Client: Which surface of the target does this antibody Fv cover?

Consultant: A largely helical face of the exodeoxyribonuclease 7 small subunit from Eremococcus coleocola, rich in glutamate and glutamine, plus a neighbouring loop. All structures and binding outcomes here are computed predictions, not assay results.

Client: Here are the starting sequences.

Target: MTEIKNEPKDFEAALAELEQIVSQLEQGNLPLEEAIEAYKRGTQLSQFCKNKLTSAQETVAKLMTDQGSVPLDKE

Binder: VH: QVQLKQSGPGLVAPSQSLSITCTVSGFSITDYFFSWVRQPPGKGLEWLGVILPSGLTSYNSALKSRLTISKDNSKSQVFLKMNSLQSEDTARYYCASDEMYEGAMSYWGQGTSVTVSA VL: DVLMTQSPLSLPVSLGDQASISCRSSQSLVGLLGNNLLEWYLQKPGQSPKLLIYKASNRASGVPNRFSGSGSGTDFTLKISRVEAEDLGVYYCFQSRRYPHTFGGGTKLEIK

Modelled complex:
Amino acid sequence: MTEIKNEPKDFEAALAELEQIVSQLEQGNLPLEEAIEAYKRGTQLSQFCKNKLTSAQETVAKLMTDQGSVPLDKE
Amino acid sequence: QVQLKQSGPGLVAPSQSLSITCTVSGFSITDYFFSWVRQPPGKGLEWLGVILPSGLTSYNSALKSRLTISKDNSKSQVFLKMNSLQSEDTARYYCASDEMYEGAMSYWGQGTSVTVSA
Amino acid sequence: DVLMTQSPLSLPVSLGDQASISCRSSQSLVGLLGNNLLEWYLQKPGQSPKLLIYKASNRASGVPNRFSGSGSGTDFTLKISRVEAEDLGVYYCFQSRRYPHTFGGGTKLEIK
Repeated sequence: MTEIKNEPKDFEAALAELEQIVSQLEQGNLPLEEAIEAYKRGTQLSQFCKNKLTSAQETVAKLMTDQGSVPLDKE
Repeated sequence: QVQLKQSGPGLVAPSQSLSITCTVSGFSITDYFFSWVRQPPGKGLEWLGVILPSGLTSYNSALKSRLTISKDNSKSQVFLKMNSLQSEDTARYYCASDEMYEGAMSYWGQGTSVTVSA
Repeated sequence: DVLMTQSPLSLPVSLGDQASISCRSSQSLVGLLGNNLLEWYLQKPGQSPKLLIYKASNRASGVPNRFSGSGSGTDFTLKISRVEAEDLGVYYCFQSRRYPHTFGGGTKLEIK
């Protein structure tokens, strides 16, 4: 697992920062080094959000199985 | 209780630099956006720039060449530096934070009155 | 830059009146997540600005329910259902969808 520098507080904070990083990149006039750093941070935030969603999905599936239910989902 | 306390000089000579420090208490600044906003006397609010949790910054287009926003997470401080001040830079300068509302400026400093005398 | 146009510039009211303030943007404020990245701030005389509404329609903590925001895309409205003395001051809309972020010109709410 890749260590995330300055890990977001939570899912919502990660989404908020990601949204603003996309806005920076959309502006289209960042110097190359700043654009690379923005892209790297955006990738880290995207991965953080993906990991949070995967963990939530696994938790729901486990609760459903423990209660004798069929797992919610095929993904 | 969250507080943003501002410090910095109130009177600046033309062509000099302005430095304002925003000291934050009540939460860790590593997780939040910080913005700088100014207001000339009797006029509206003007956004100056933002620093993201990652340290990435963006600035007002007209002022970009003269502005630097930075922070020191370990000291809970956010900094504004502005070079080459002129009389039209006379204003009240605010720092603000997005602690609760995802990029909205939910907490504001008391403001720093800066006068650039000719 | 995204131009933010507020109307009216000055809004005289009597206490208890309903007030309505318009803000229009030169570009859509819909963000990546589908929210309208539009905020409303109130600045009372001699005070720092205070957040009232975020994402076009959500009241910040401690903001009375007589304040409501609406609109989407480029056309937004702030309404105050029953103006009280503490509501007087200058209202600013603000967009955080595109850099540089920009304020509207302000609307002064004042007693007739």

Consultant: Numbering is sequential along each chain. H: and L: mark the binder's heavy and light chains; target residues have no prefix. Each candidate modifies the incumbent, the best design so far, and its changes carry forward only if predicted binding improves.

Client: Weaker or stronger: isoleucine in place of H:Thr30, H:Leu52 and L:Leu37, with leucine in place of L:Gly31?

Consultant: Far weaker, by prediction. H:Leu52 originally rests against Gln20 and L:Leu37 against Glu19. Isoleucine branches nearer the backbone and may fit poorly, but the candidate has no reliable pose to check.

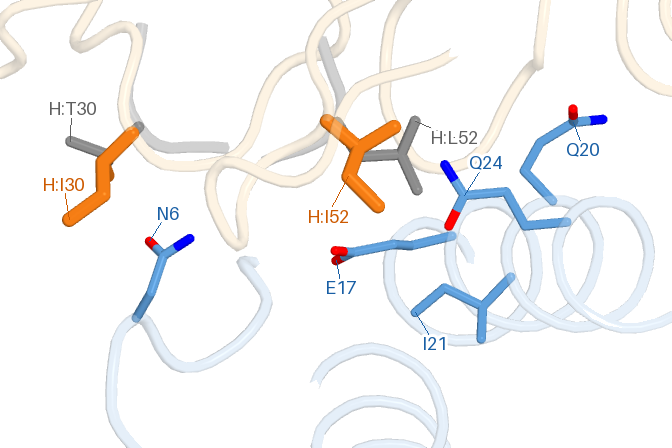
Isoleucine in place of H:Leu52 and H:Thr30, overlaid on the incumbent's pose near Asn6 and Gln20, with old side chains gray, new ones orange and target residues blue. Dashes in these pictures mark polar contacts in a single prediction; the text goes by what most predictions agree on, which may be fewer bonds.

Client: My budget only covers improvements. Does alanine in place of H:Leu52 qualify, with threonine for H:Ser54, asparagine for H:Glu102 and serine for L:Arg97?

Consultant: It doesn't; predicted binding plunges, and no convincing complex emerges. Serine cannot reproduce L:Arg97's salt bridge to Glu26, one of several possible costs.

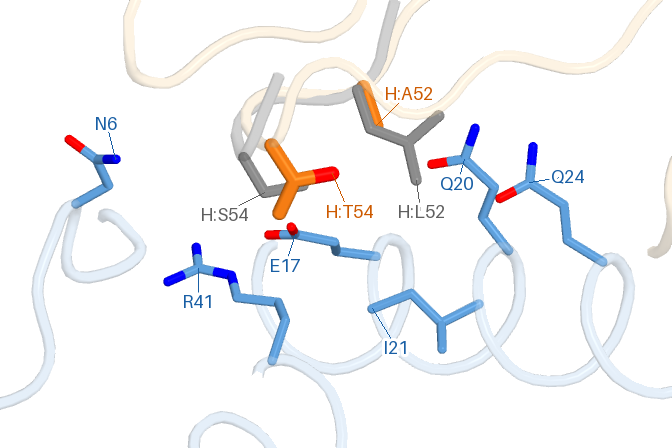
Threonine in place of H:Ser54 and alanine in place of H:Leu52, near Glu17 and Gln20.

Client: How does lysine in place of H:Ser54 and L:Gly31, with arginine in place of L:Leu37, alter the interaction?

Consultant: The modelled interaction is greatly diminished, its geometry uncertain. Positive charge might seem to suit this acidic face, but H:Ser54 touches Arg41, which could repel lysine.

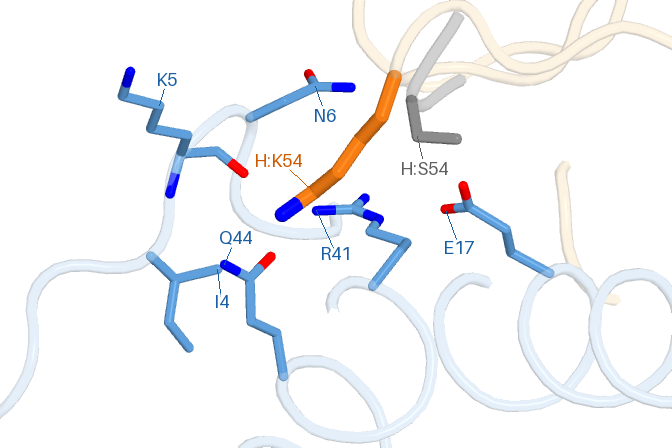
Lysine in place of H:Ser54, overlaid on the incumbent's pose near Glu17 and Arg41.

Client: Could valine in place of H:Leu52 give a tighter hold?

Consultant: No, a far looser predicted hold, without a dependable pose. The shorter, branched valine may not reach Gln20 as leucine does.

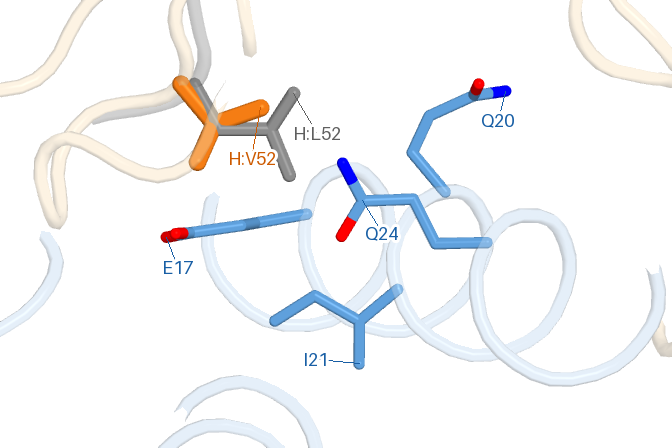
Valine in place of H:Leu52, overlaid on the incumbent's pose near Gln20 and Ile21.

Client: I wonder how recognition responds to tyrosine in place of H:Phe33, with phenylalanine for H:Leu52, threonine for H:Ser54 and leucine for H:Thr57.

Consultant: Predicted recognition suffers badly. The original residues together contact Ala16, Glu17, Gln20 and Gln24. With the new arrangement unresolved, no single change takes the blame.

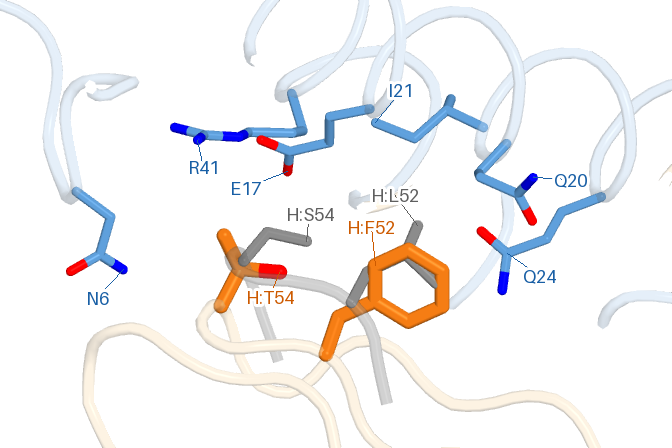
Threonine in place of H:Ser54 and phenylalanine in place of H:Leu52, near Glu17 and Gln20.

Client: Weaker or stronger with glutamine in place of H:Ser54?

Consultant: Much weaker, as computed, with no trustworthy placement. Serine hydrogen-bonds to Glu17 through both backbone and hydroxyl. Glutamine is also polar, but probably too long to preserve that geometry.

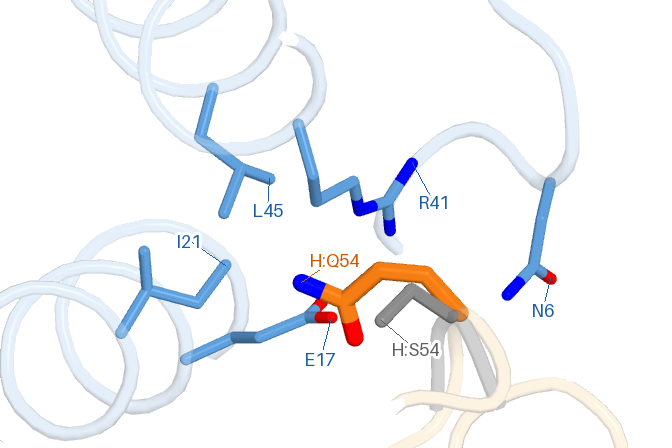
Glutamine in place of H:Ser54, overlaid on the incumbent's pose near Glu17 and Arg41.

Client: Is leucine in place of H:Phe33 worth funding, with alanine for H:Ser58 and methionine for L:Tyr99?

Consultant: No; expected binding falls steeply. Two aromatic rings lying against Gln20 disappear. Their replacements may cover the helix less well, though the new contacts are unknown.

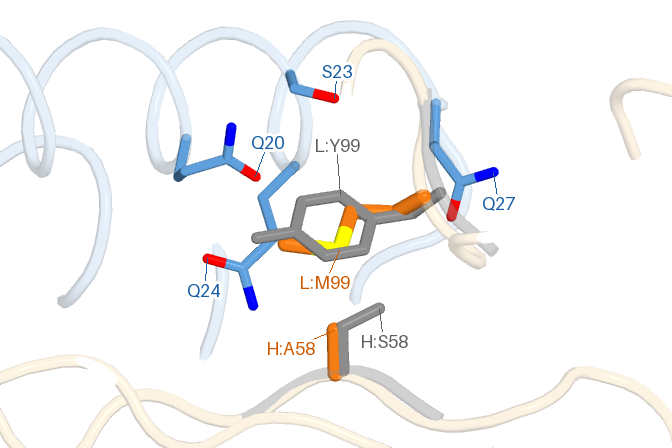
Methionine in place of L:Tyr99 and alanine in place of H:Ser58, near Gln20 and Gln24.

Client: State the effect of aspartate in place of H:Pro53, with isoleucine for L:Leu37 and arginine for L:Ser96.

Consultant: The predicted interaction is severely diminished, leaving no clear pose. Proline sits against Glu17, where aspartate could bring like charges together; the other changes may also contribute.

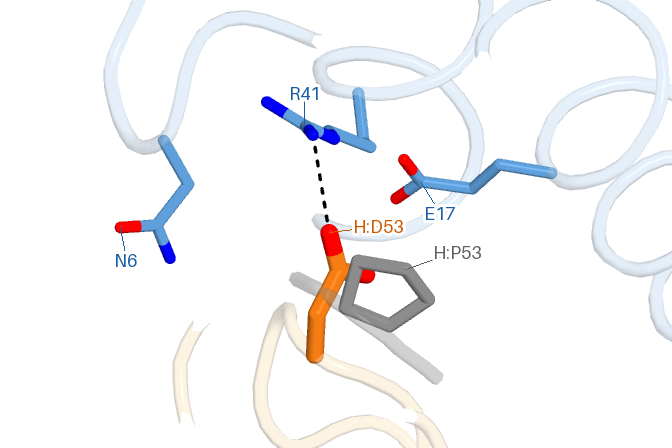
Aspartate in place of H:Pro53, near Asn6, Glu17 and Arg41.

Client: Could tryptophan in place of H:Leu52 tighten the hold, with methionine for H:Ser54, serine for L:Gly31 and tyrosine for L:His101?

Consultant: No, the modelled hold is far looser. Larger side chains may disrupt the hydrogen bonds from H:Ser54 to Glu17 and L:His101 to Gln20, but no credible structure confirms it.

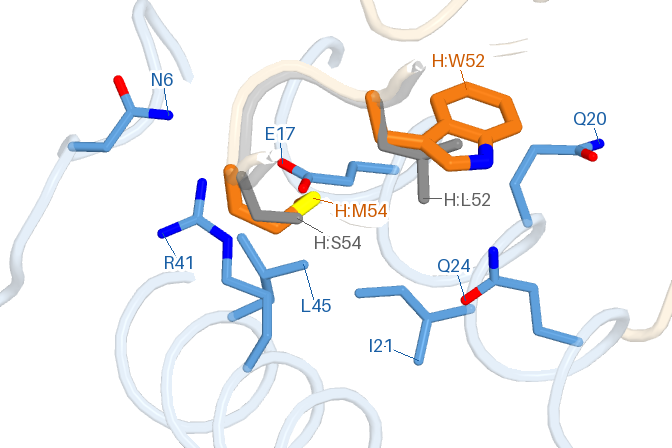
Methionine in place of H:Ser54 and tryptophan in place of H:Leu52, overlaid on the incumbent's pose near Glu17 and Gln20.

Client: Help me understand recognition with only phenylalanine in place of H:Leu52.

Consultant: Predicted recognition improves, making this the incumbent. Leucine touches Gln20; phenylalanine also reaches Ile21 and Gln24, suggesting its flat ring covers more helix. The earlier loss with phenylalanine therefore probably involves its companion changes.

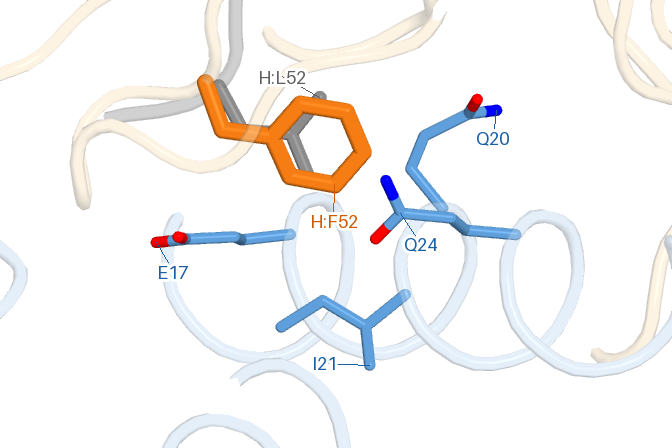
Phenylalanine in place of H:Leu52, near Gln20, Ile21 and Gln24.

Client: Weaker or stronger: tyrosine in place of H:Asp31, serine in place of H:Pro53, and lysine in place of L:Leu37 and L:Arg97?

Consultant: Far weaker in the prediction, with no settled pose. Removing proline may loosen the loop meeting Asn6 and Glu17, while lysine may not match L:Arg97's bonding to Ser23 and Glu26.

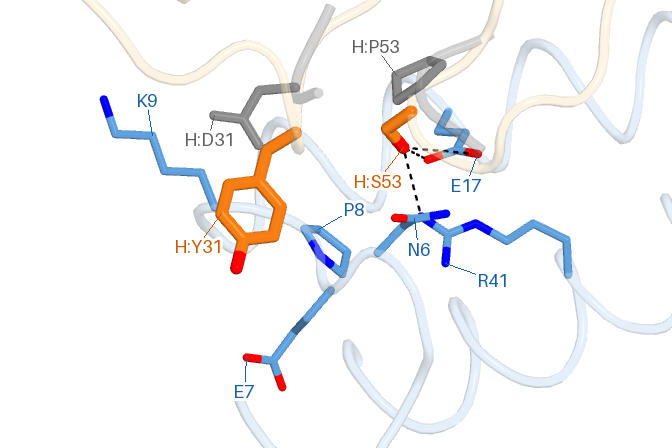
Serine in place of H:Pro53 and tyrosine in place of H:Asp31, near Asn6, Glu7 and Glu17.

Client: Does histidine in place of H:Asp31 qualify for my budget, with leucine for L:Val30, tyrosine for L:Leu32 and phenylalanine for L:Tyr99?

Consultant: It qualifies; predicted binding rises, and all four carry forward. Where aspartate only grazes Glu7, histidine hydrogen-bonds to its backbone and leans on Lys9. L:Tyr32 retains the Glu19 and Val22 contacts and adds a hydrogen bond to Glu26. L:Phe99 keeps its packing but loses the hydrogen bond to Gln20, while L:Leu30 makes no lasting contact. The new bonds may explain the gain, but neither is isolated.

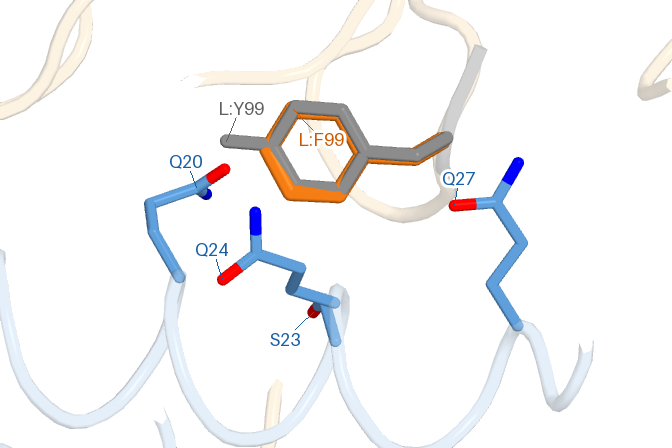
Phenylalanine in place of L:Tyr99, near Gln20, Ser23 and Gln24.

Client: State how serine in place of H:Thr30, with lysine in place of H:Tyr32, H:Glu99 and H:Met100, alters the interaction.

Consultant: It leaves the computed interaction essentially unaltered, so the incumbent stays. H:Ser30 gains a backbone hydrogen bond to Asn6, but H:Tyr32's bond to Lys9 goes, and no new lysine engages steadily. Elsewhere, L:Leu37 meets Glu19, and H:Glu102 touches Ala13 while nearing the like-charged Asp10. Gains and losses may cancel.

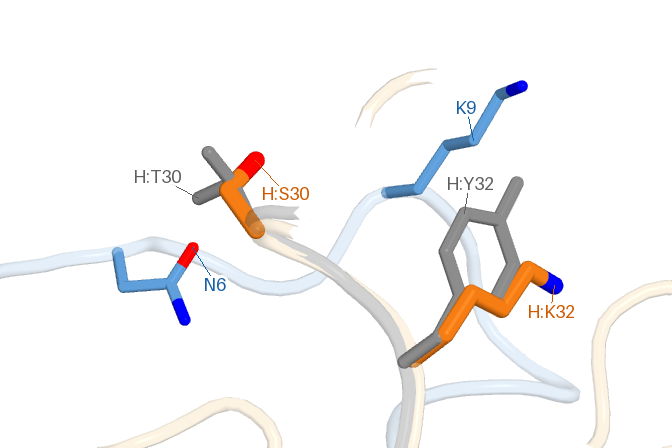
Serine in place of H:Thr30 and lysine in place of H:Tyr32, near Asn6 and Lys9.

Client: Could aspartate in place of H:Ser58 tighten the hold, with asparagine for H:Met100 and glycine for H:Ser106?

Consultant: Yes, a tighter predicted hold, and this becomes the incumbent. Aspartate accepts a hydrogen bond from Gln24, which serine only brushes. H:Asn100 grazes Lys9, and H:Gly106 has no stable contact. Packing grows elsewhere, although L:Arg97 and L:Phe99 each lose a Ser23 contact. The credit belongs to the set.

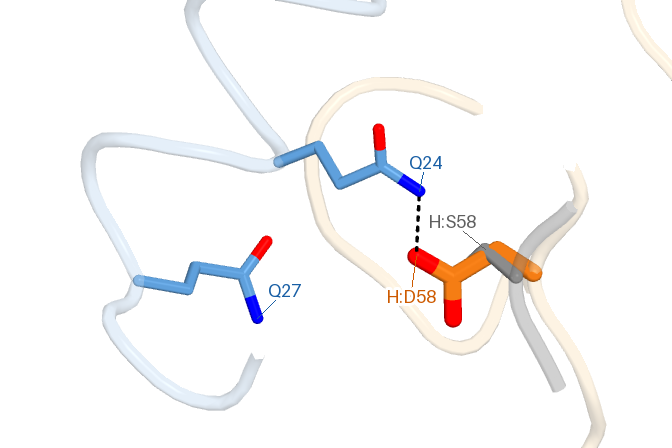
Aspartate in place of H:Ser58, near Gln24 and Gln27.

Client: I wonder what tryptophan in place of H:Pro53 does to recognition.

Consultant: Modelled recognition suffers greatly, and placement becomes unreliable. Compact proline fits against Glu17, with a backbone hydrogen bond to Asn6; tryptophan may crowd or reshape that turn.

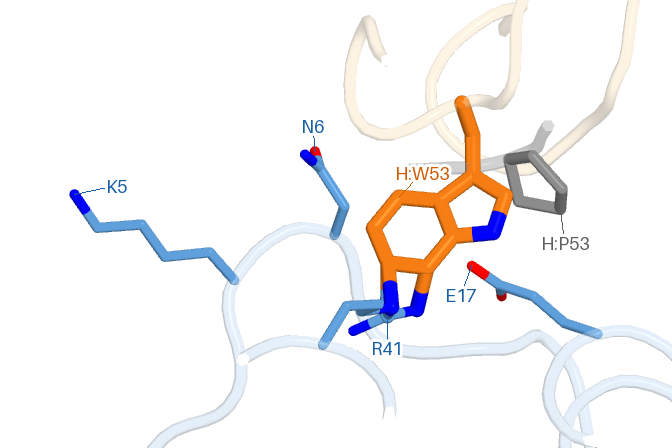
Tryptophan in place of H:Pro53, near Asn6, Glu17 and Arg41.

Client: Weaker or stronger: leucine in place of H:Phe52, with phenylalanine for L:Tyr32 and tyrosine for L:Phe99?

Consultant: Weaker, by prediction. H:Leu52 loses Ile21, H:Leu56 loses Arg41, and L:Phe32 keeps only Val22, lacking the hydroxyl for Glu26. L:Tyr99 regains its Gln20 hydrogen bond and Ser23 contact, apparently without compensating.

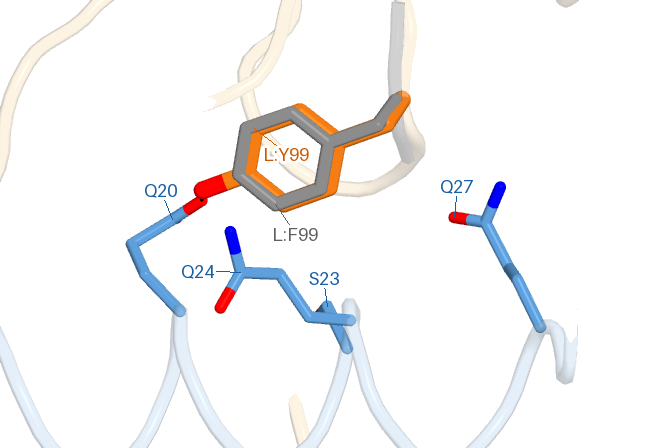
Tyrosine in place of L:Phe99, near Gln20, Ser23 and Gln27.

Client: Which design is best overall?

Consultant: The incumbent carrying H:His31, H:Phe52, H:Asp58, H:Asn100, H:Gly106, L:Leu30, L:Tyr32 and L:Phe99, predicted to bind far better than the start.

Its sequence: VH: QVQLKQSGPGLVAPSQSLSITCTVSGFSITHYFFSWVRQPPGKGLEWLGVIFPSGLTDYNSALKSRLTISKDNSKSQVFLKMNSLQSEDTARYYCASDENYEGAMGYWGQGTSVTVSA VL: DVLMTQSPLSLPVSLGDQASISCRSSQSLLGYLGNNLLEWYLQKPGQSPKLLIYKASNRASGVPNRFSGSGSGTDFTLKISRVEAEDLGVYYCFQSRRFPHTFGGGTKLEIK

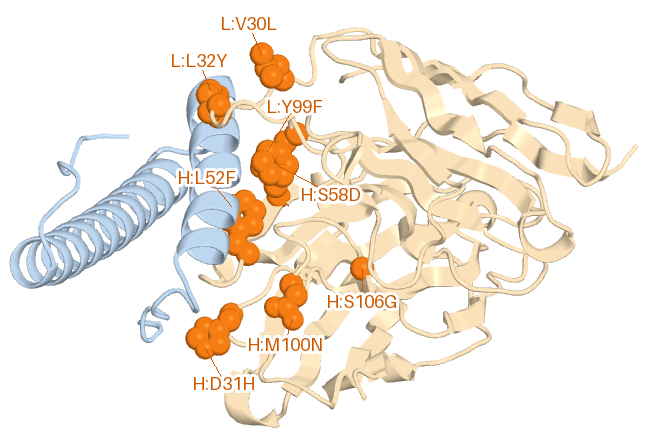
The whole final complex, target pale blue and binder pale orange, with side chains differing from the start as orange spheres.

Client: What does this target want from a binder?

Consultant: The predictions favor aromatic rings around Gln20, supplied by H:Phe33, H:Phe52 and L:Phe99, with H:Leu56 against Ile21 and L:Leu33 against Leu15. Only H:Phe52 shows a benefit as a lone change. Around that packing they favor polar partners: H:His31 for the Glu7 backbone, H:Ser54 for Glu17, H:Asp58 for Gln24, and L:Tyr32 and L:Arg97 for Glu26. They argue against enlarging H:Pro53 or H:Ser54, putting valine at H:52, or adding positive charge merely because the surface is acidic.